Engineer: The site we want to cover mixes acidic and basic side chains with exposed hydrophobic ones, so a binder has to bury greasy surface while accommodating charges of both signs. The target is a type II toxin-antitoxin system toxin of the RelE/ParE family, from the Parcubacteria group, possibly just one domain of it. We start from a 93-residue minibinder.

Target: MFEISFDSRALKDLQTIPRQSALLLSKVLAIMEGNPFAPELRVKKLEDPLVGYRVRKGDYRILFEVVGKKVFVYAIRHRKDAYR

Starting binder: QPKLIPVEITVKGKTLSFKVPDEELARDVREVAEFLEKGESKERLFFRRIRNRLALFLRENGGKLSEEEKESLRELIKFLRKAASGEFAELIQ

Predicted structure:
Amino acid sequence: MFEISFDSRALKDLQTIPRQSALLLSKVLAIMEGNPFAPELRVKKLEDPLVGYRVRKGDYRILFEVVGKKVFVYAIRHRKDAYR
Amino acid sequence: QPKLIPVEITVKGKTLSFKVPDEELARDVREVAEFLEKGESKERLFFRRIRNRLALFLRENGGKLSEEEKESLRELIKFLRKAASGEFAELIQ
């Protein structure tokens, strides 16, 4: 299984979003523990200059990286906030 | 209004100057320089975390930054990409 860890700023992001959205994202994180690239997640690579991946659920996306058996979540963004 | 902090590093006798969003990132950039001087390998995740924070900051705050500040951030991101890949000699020369 993969170990999921969070940047402190990503933890804050997760704690501030609506409960319904947090529940949806928690299900995504559980799938990522098994396989962060599971087909149902529809993971996409982030575009330069960002590195890593994103998965979208509802109005939010999880930005993460994978190294070995570690998944590192570095941001959670509302789909509109990710642009700029 | 973002306020960028200057950081200077020396790697193999070359001084590089950058601006970063906060003291935590300034310390991280100096740590990168120390690892490069020692010739030590470093976890790829360490470099990528710093780079991604800078890139996300640039994406989210670019409209509030001067062109000079944006260029400094882009140069630092480029430096970190090369440092992480082991192409550091090309970066310095």
């Amino acid at each position: 299984m993969f170990e999921i860890s969070f940047d402190s700023r990503a933890l804050k992001d997760l704690q501030t979003i609506p409960r319904q959205s947090a529940l949806l994202l928690s299900k995504v994180l559980a799938i990522m523990e098994g396989n962060p690239f599971a087909p149902e997640l529809r993971v996409k690579k982030l575009e330069d200059p960002l590195v890593g991946y994103r998965v979208r659920k509802g109005d939010y996306r999880i930005l993460f990286e994978v190294v070995g058996k570690k998944v590192f979540v570095y941001a959670i963004r509302h789909r509109k906030d990710a642009y700029r | 209004q973002p306020k960028l902090i200057p950081v200077e590093i020396t790697v193999k006798g070359k001084t590089l100057s950058f601006k970063v969003p906060d003291e935590e990132l300034a310390r991280d950039v100096r740590e990168v320089a120390e690892f490069l001087e020692k010739g030590e390998s470093k976890e790829r995740l360490f470099f990528r975390r710093i780079r991604n924070r800078l890139a996300l900051f640039l994406r989210e705050n670019g409209g509030k930054l001067s062109e000079e500040e944006k260029e400094s951030l882009r140069e630092l991101i480029k430096f970190l990409r090369k440092a992480a890949s082991g192409e550091f000699a090309e970066l310095i020369q």

Analyst: The structures and binding changes here all come from computation, with nothing measured in the lab. The binder's second helix lies across the target's strands, which carry Glu65, Val67, Phe72, Tyr74 and Arg77. It also reaches the target's loop from Asp48 to Val51 and its helical Arg9.

Engineer: Is binding enhanced by Asp22Ser with Glu60Asn?

Analyst: No, it is predicted to be diminished. The binder's loop residue Asp22 pairs with target Arg9, and its Glu60, in the second helix, with target Arg77. Both replacements remove a negative charge, which may explain the loss, but the variant has no reliable pose to check. The starting design stays.

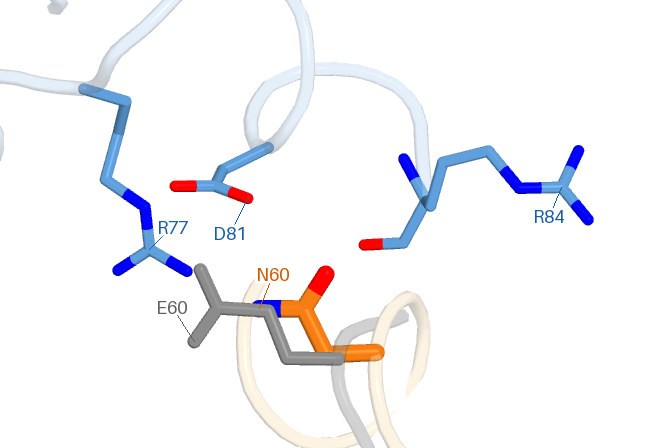
Glu60Asn near target Arg77, Asp81 and Arg84, with the old side chain gray, the new one orange and target residues blue. In every panel, a dashed line is a polar contact in that particular model; the text goes by what most predictions agree on, which may be fewer bonds.

Engineer: Does Arg53Trp hurt or help?

Analyst: Neither, by prediction. The binder's Arg53, in the second helix, rests against target Arg9 despite their like charges. Tryptophan would remove that repulsion and add bulk, but its placement is uncertain, so the contacts cannot explain the tie. We keep arginine.

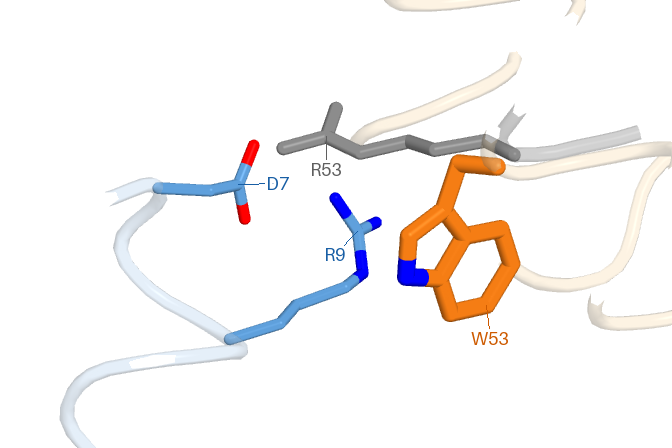
Arg53Trp beside target Asp7 and Arg9.

Engineer: What does Arg59Glu do to binding?

Analyst: Improvement, and the predicted gain is large. The binder's Arg59, in the second helix, lies against target Leu50 but near the positive Arg61. Glutamate keeps the Leu50 contact and forms a salt bridge with target Lys80, so the charge reversal probably suits this basic neighborhood. The pose shifts too: binder Glu24 takes over from Asp22 at target Arg9, and contacts with target Val67 and Phe72 are lost. This becomes the best design so far.

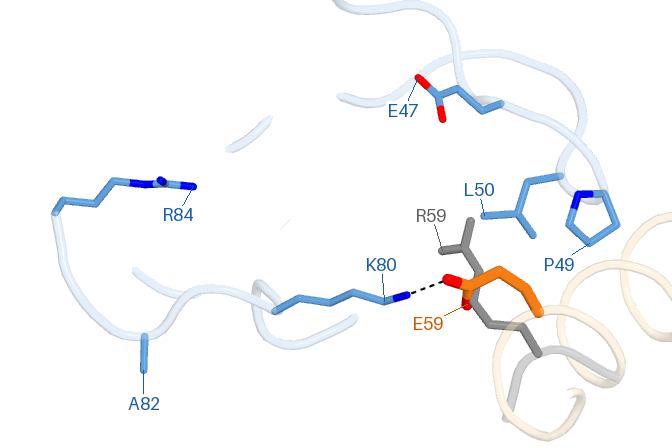
Arg59Glu among target Pro49, Leu50, Lys80 and Arg84.

Engineer: Would switching to Lys42Pro with Arg48His improve on that?

Analyst: No, it is a predicted setback. Binder position 42, in a loop, makes no lasting target contact either way. In the second helix, Arg48 has a salt bridge to target Glu65, while histidine hydrogen-bonds to it and touches target Val51. The pose moves, and binder Leu58 leaves target Pro49. Either the altered contacts or a stiffer loop could be responsible, and neither replacement is kept.

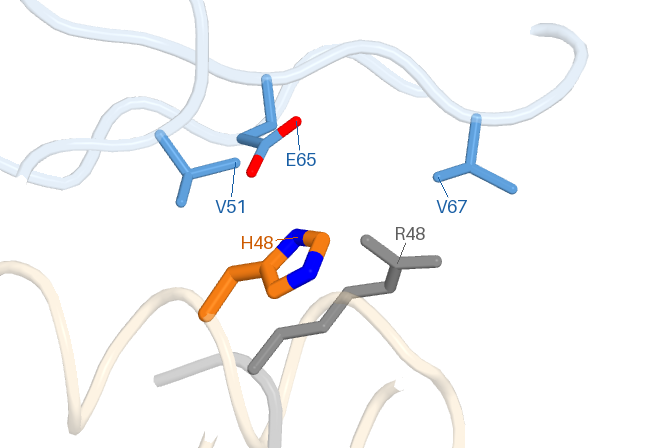
Arg48His near target Val51, Glu65 and Val67.

Engineer: Is binding preserved, improved or reduced following Arg53Tyr and Glu60His?

Analyst: Sharply reduced in the prediction, with no dependable pose. The pair removes the binder arginine lying on target Arg9 and the glutamate paired with target Arg77. Histidine is mostly neutral and would replace that salt bridge poorly, though its share of the loss is unknown.

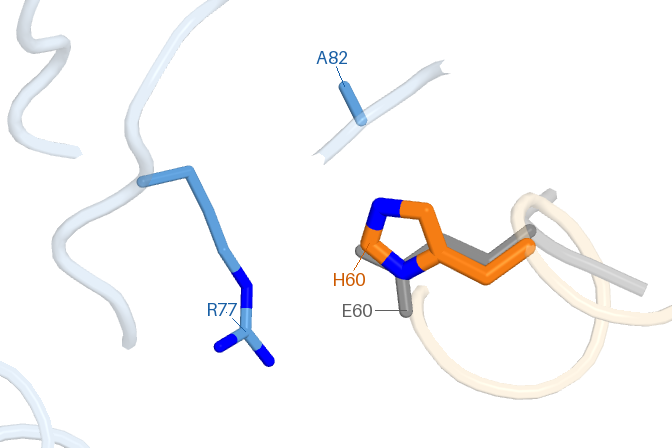
Glu60His near target Arg77 and Ala82.

Engineer: Does binding rise after Arg49Trp and Glu59Ala?

Analyst: No, it is predicted to fall steeply. In the binder's second helix, Arg49 pairs with target Asp7, whereas tryptophan lies against Asp7, Phe72 and Tyr74. Ala59 touches target Pro49 and Leu50 but cannot pair with Lys80. The added packing apparently fails to make up for two lost salt bridges.

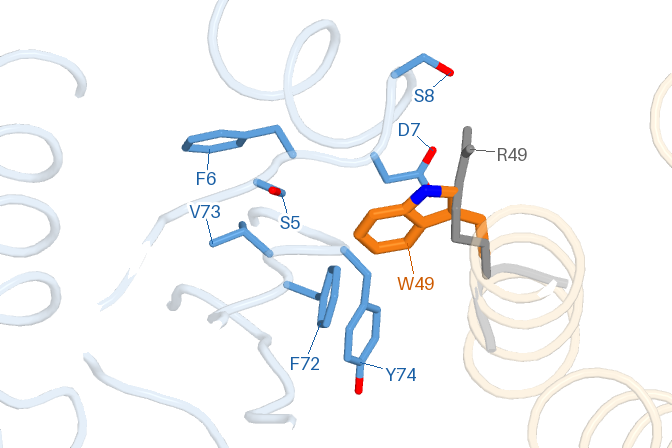
Arg49Trp among target Asp7, Phe72 and Tyr74.

Engineer: Do Arg51Ala and Ile77Val enhance binding?

Analyst: No, modelled binding is diminished. The binder's Arg51, in the second helix, covers target Val51 and pairs with Glu65, and alanine does neither. Ile77, in the third helix, only grazes target Pro49, and valine loses that touch. Binder Arg81 gains contact with target Val51. Losing Arg51 looks the larger cost, but the two changes are not separated.

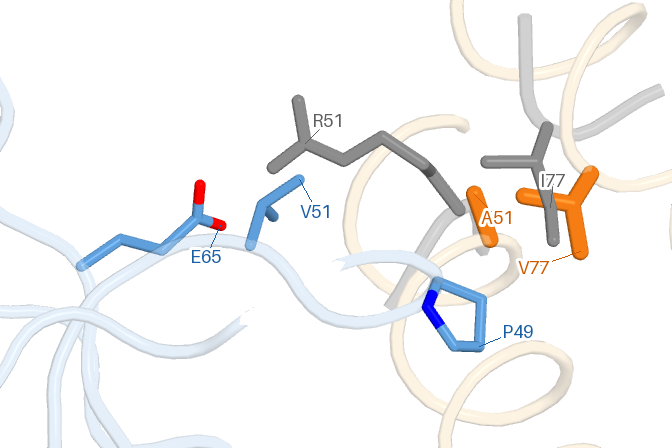
Arg51Ala and Ile77Val near target Pro49, Val51 and Glu65.

Engineer: Would Arg49Pro with Arg53Lys help or hurt?

Analyst: It is predicted to hurt badly, and no convincing pose emerges. Proline gives up the salt bridge to target Asp7 and, lacking a backbone NH, may disrupt the main binding helix. Lysine keeps the positive charge next to target Arg9, but its own effect is hidden in this pair.

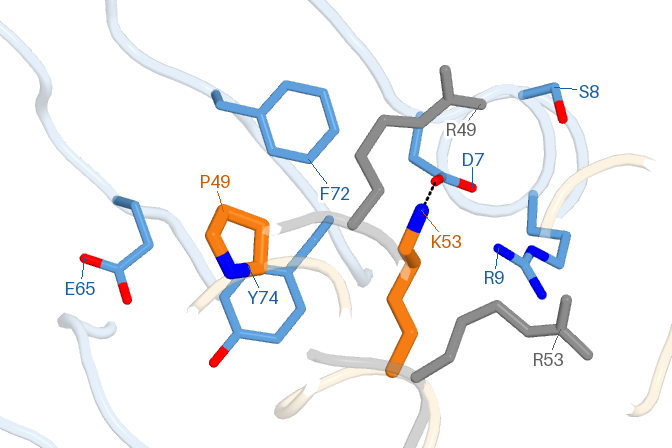
Arg53Lys and Arg49Pro near target Asp7, Arg9, Phe72 and Tyr74.

Engineer: What is the verdict on Arg53His?

Analyst: Decline, as computed. Histidine still touches target Arg9, avoids the like charge and hydrogen-bonds to target Asp7, all of which looks attractive. However, the pose shifts. Despite new contacts with Arg9, binder Arg51 loses its salt bridge to target Glu65, and Leu58 comes off target Pro49. Those losses may outweigh the local gain.

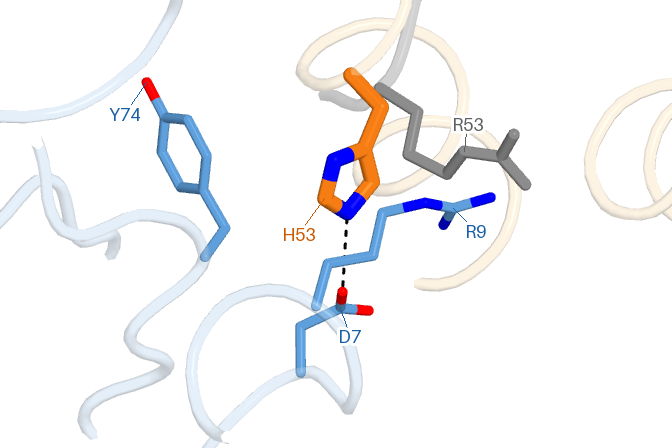
Arg53His beside target Asp7, Arg9 and Tyr74.

Engineer: Would Arg48Asp with Leu56Tyr be an upgrade on the best design so far?

Analyst: No, a major setback is predicted, without a trustworthy pose. Aspartate puts a negative charge where arginine pairs with target Glu65. The binder's Leu56, in the second helix, nestles against target Leu50, Ala75 and Arg77, where tyrosine may be too large. Repulsion and crowding are both plausible.

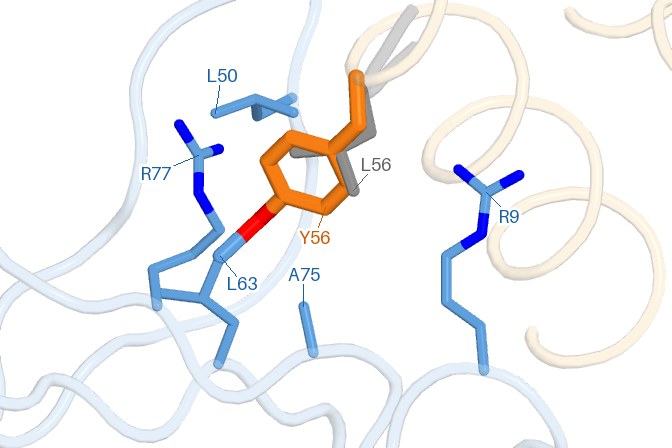
Leu56Tyr among target Leu50, Leu63, Ala75 and Arg77.

Engineer: With Leu56Ile and Leu58Phe, does binding hold, improve or drop?

Analyst: The prediction is a large drop, although both positions stay hydrophobic. Ile56 loses target Leu50 and picks up Leu63 and Tyr74. Further along the helix, Phe58 touches target Leu50 where leucine touches Pro49. The pose changes, and binder Ala55 also leaves Pro49, although Arg74 reaches it and Glu59 gains salt bridges. Side-chain shape probably matters here as well as greasiness.

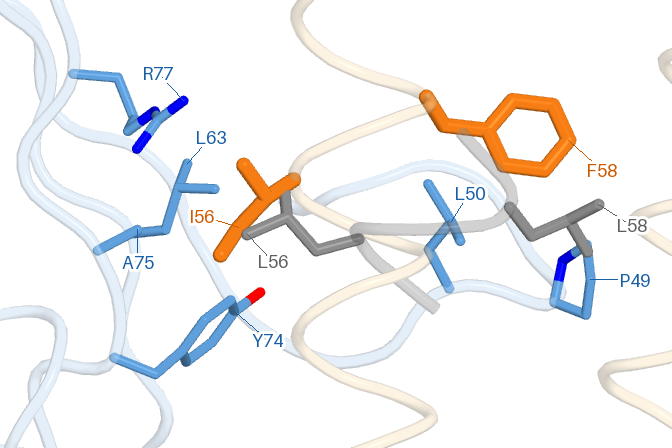
Leu56Ile and Leu58Phe against target Pro49, Leu50, Leu63 and Tyr74.

Engineer: Is there a rise in binding after Glu24Asp and Arg53Gln?

Analyst: No, predicted binding falls. Glu24, in the binder's first helix, pairs with target Arg9, and aspartate, one carbon shorter, apparently cannot hold that contact. Gln53 still lies against Arg9 without the like charge, but any relief is not enough to rescue the pair.

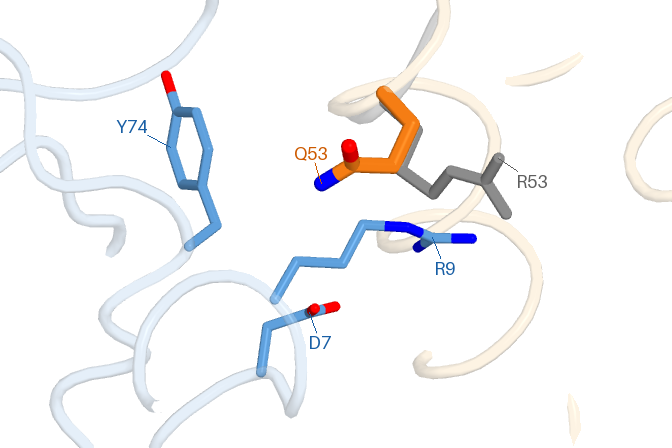
Arg53Gln near target Asp7, Arg9 and Tyr74.

Engineer: Is binding enhanced by Arg49Lys with Arg81Lys?

Analyst: Yes, the prediction has it enhanced. Lys49 only brushes target Asp7, giving up arginine's salt bridge. In the binder's third helix, Arg81 makes only glancing contact with the target's loop, whereas lysine pairs with Asp48 and rests on Val51. That closer fit may be the source of the gain, though neither replacement is tested alone. Both carry forward into the best design so far.

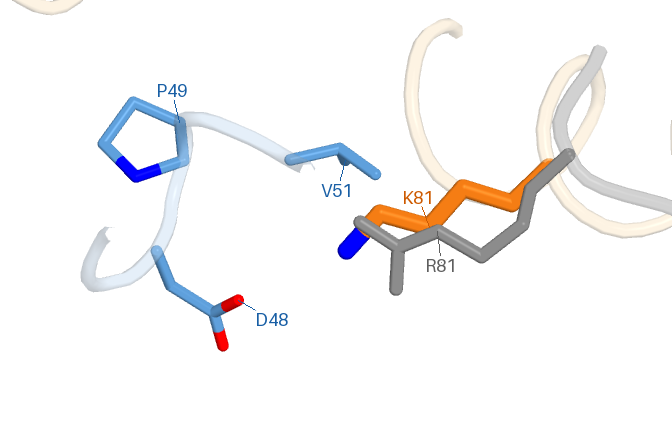
Arg81Lys beside target Asp48, Pro49 and Val51.

Engineer: On this new background, does Arg53His hurt or help?

Analyst: It hurts, and the predicted loss is large. Histidine again hydrogen-bonds to target Asp7 and touches Arg9, and again the pose shifts. Binder Lys49 gains a salt bridge to Asp7, but Arg51 and Asn52 lose their bonds to target Glu65, and Leu56 leaves target Tyr74. Both histidine variants thus seem to gain at the edge while loosening the center.

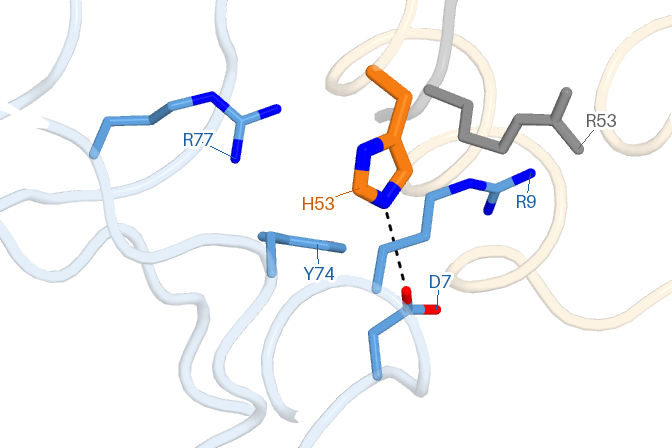
Arg53His near target Asp7, Arg9, Tyr74 and Arg77.

Engineer: How would you sum up Glu24Gln with Lys49Asp?

Analyst: Decline, according to the prediction. Neutral Gln24 loses the salt bridge to target Arg9, and Asp49 brings a negative charge close to target Asp7, which lysine only skims. One attraction is gone and one repulsion is added, so both may contribute.

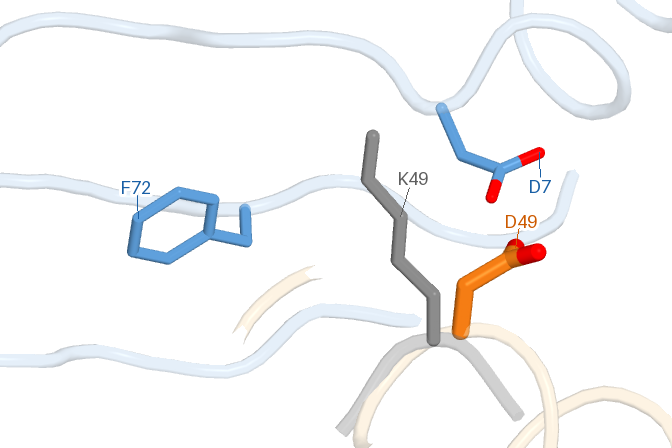
Lys49Asp near target Asp7 and Phe72.

Engineer: Would trading the best design so far for Arg51Leu with Glu59Gln move us forward?

Analyst: No, the predicted setback is severe, and the pose is uncertain. Leucine might cover target Val51, but it cannot pair with Glu65 as arginine does. Glu59 now lies on target Pro49 and Leu50, and glutamine keeps its size while removing its charge. Either lost charge could matter.

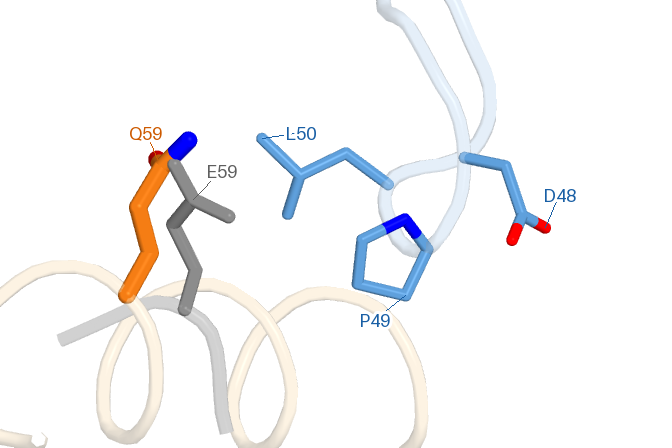
Glu59Gln beside target Asp48, Pro49 and Leu50.

Engineer: Do Arg51Phe and Leu56Glu preserve, improve or reduce binding?

Analyst: They greatly reduce predicted binding and leave no credible pose. Phenylalanine forfeits the salt bridge to target Glu65. Glutamate puts a charge where leucine sits against target Leu50, Tyr74 and Ala75, and shielding a carboxylate from water there is probably costly.

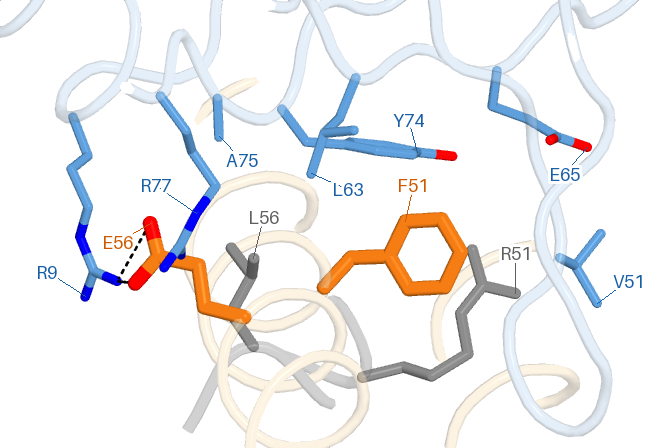
Leu56Glu and Arg51Phe near target Val51, Leu63, Glu65 and Tyr74.

Engineer: Does binding go up after Glu59Gly and Glu60Lys?

Analyst: No, the computed binding falls a long way, with no settled pose. Glycine removes the side chain covering target Pro49 and Leu50 and tends to destabilize helices. Lysine turns the partner of target Arg77 into a like charge. Either could undermine this end of the helix.

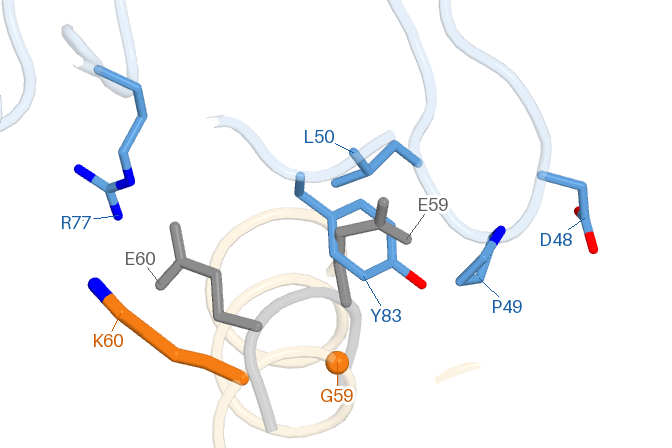
Glu59Gly and Glu60Lys near target Pro49, Leu50 and Arg77.

Engineer: Is binding enhanced by Arg48Met with Leu91Ala?

Analyst: Yes, it is predicted to be enhanced. Methionine gives up arginine's salt bridge to target Glu65 and instead lies against Glu65 and Val67. Binder Arg51 and Asn52 still bond to Glu65, which may make the trade affordable. Binder Arg44 also reaches Val67, while Asp22 pairs with target Arg9 and Arg53 with target Asp7. Position 91, in the fourth helix, has no steady target contact before or after, though an indirect effect is possible. Both replacements are kept.

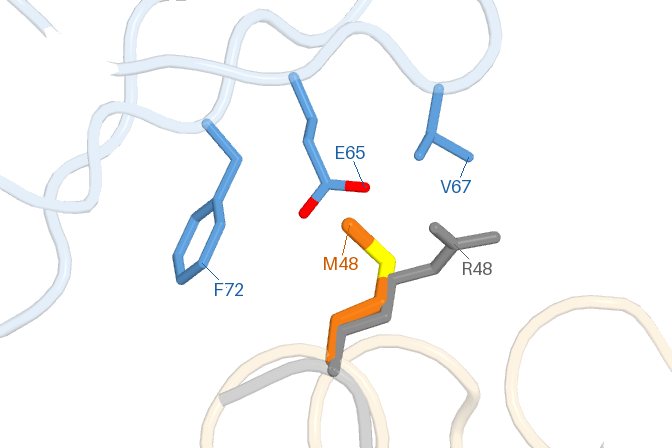
Arg48Met against target Glu65, Val67 and Phe72.

Engineer: Which design comes out best overall?

Analyst: That one, carrying Arg48Met, Arg49Lys, Arg59Glu, Arg81Lys and Leu91Ala. It has a confidently modelled interface and is predicted to bind far better than the start.

Final binder: QPKLIPVEITVKGKTLSFKVPDEELARDVREVAEFLEKGESKERLFFMKIRNRLALFLEENGGKLSEEEKESLRELIKFLKKAASGEFAEAIQ

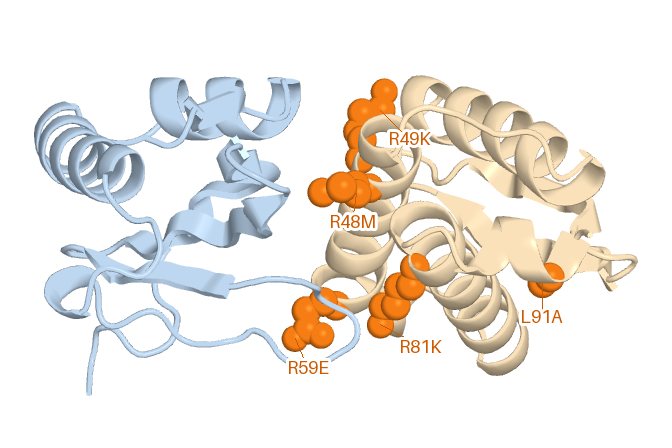
The whole final complex, with the target pale blue, the binder pale orange and the side chains that differ from the start as orange spheres.

Engineer: What does this target want from a binder?

Analyst: The predictions favor a helix with a closely fitted hydrophobic center. Binder Ala55, Leu56 and Leu58 cover target Pro49, Leu50, Tyr74 and Ala75, while Met48 reaches Val67. Arg51 and Asn52 supply polar partners for target Glu65, and Lys81 meets target Asp48 and Val51.

They also favor acids toward the target's basic patches: Asp22 and Glu24 for Arg9, Glu60 for Arg77, and glutamate at binder position 59, the only replacement shown to help on its own. Arg53 is worth keeping despite its nearness to target Arg9, since it ends up bonded to target Asp7 and Ser8, and tryptophan only matches it.

The predictions disfavor histidine at 53. More tentatively, because these come from paired replacements, they argue against acids at binder positions 48, 49 and 56, reshaping the leucines at 56 and 58, proline or glycine in the binding helix, shortening Glu24, and removing the charge at 24, 51, 59 or 60.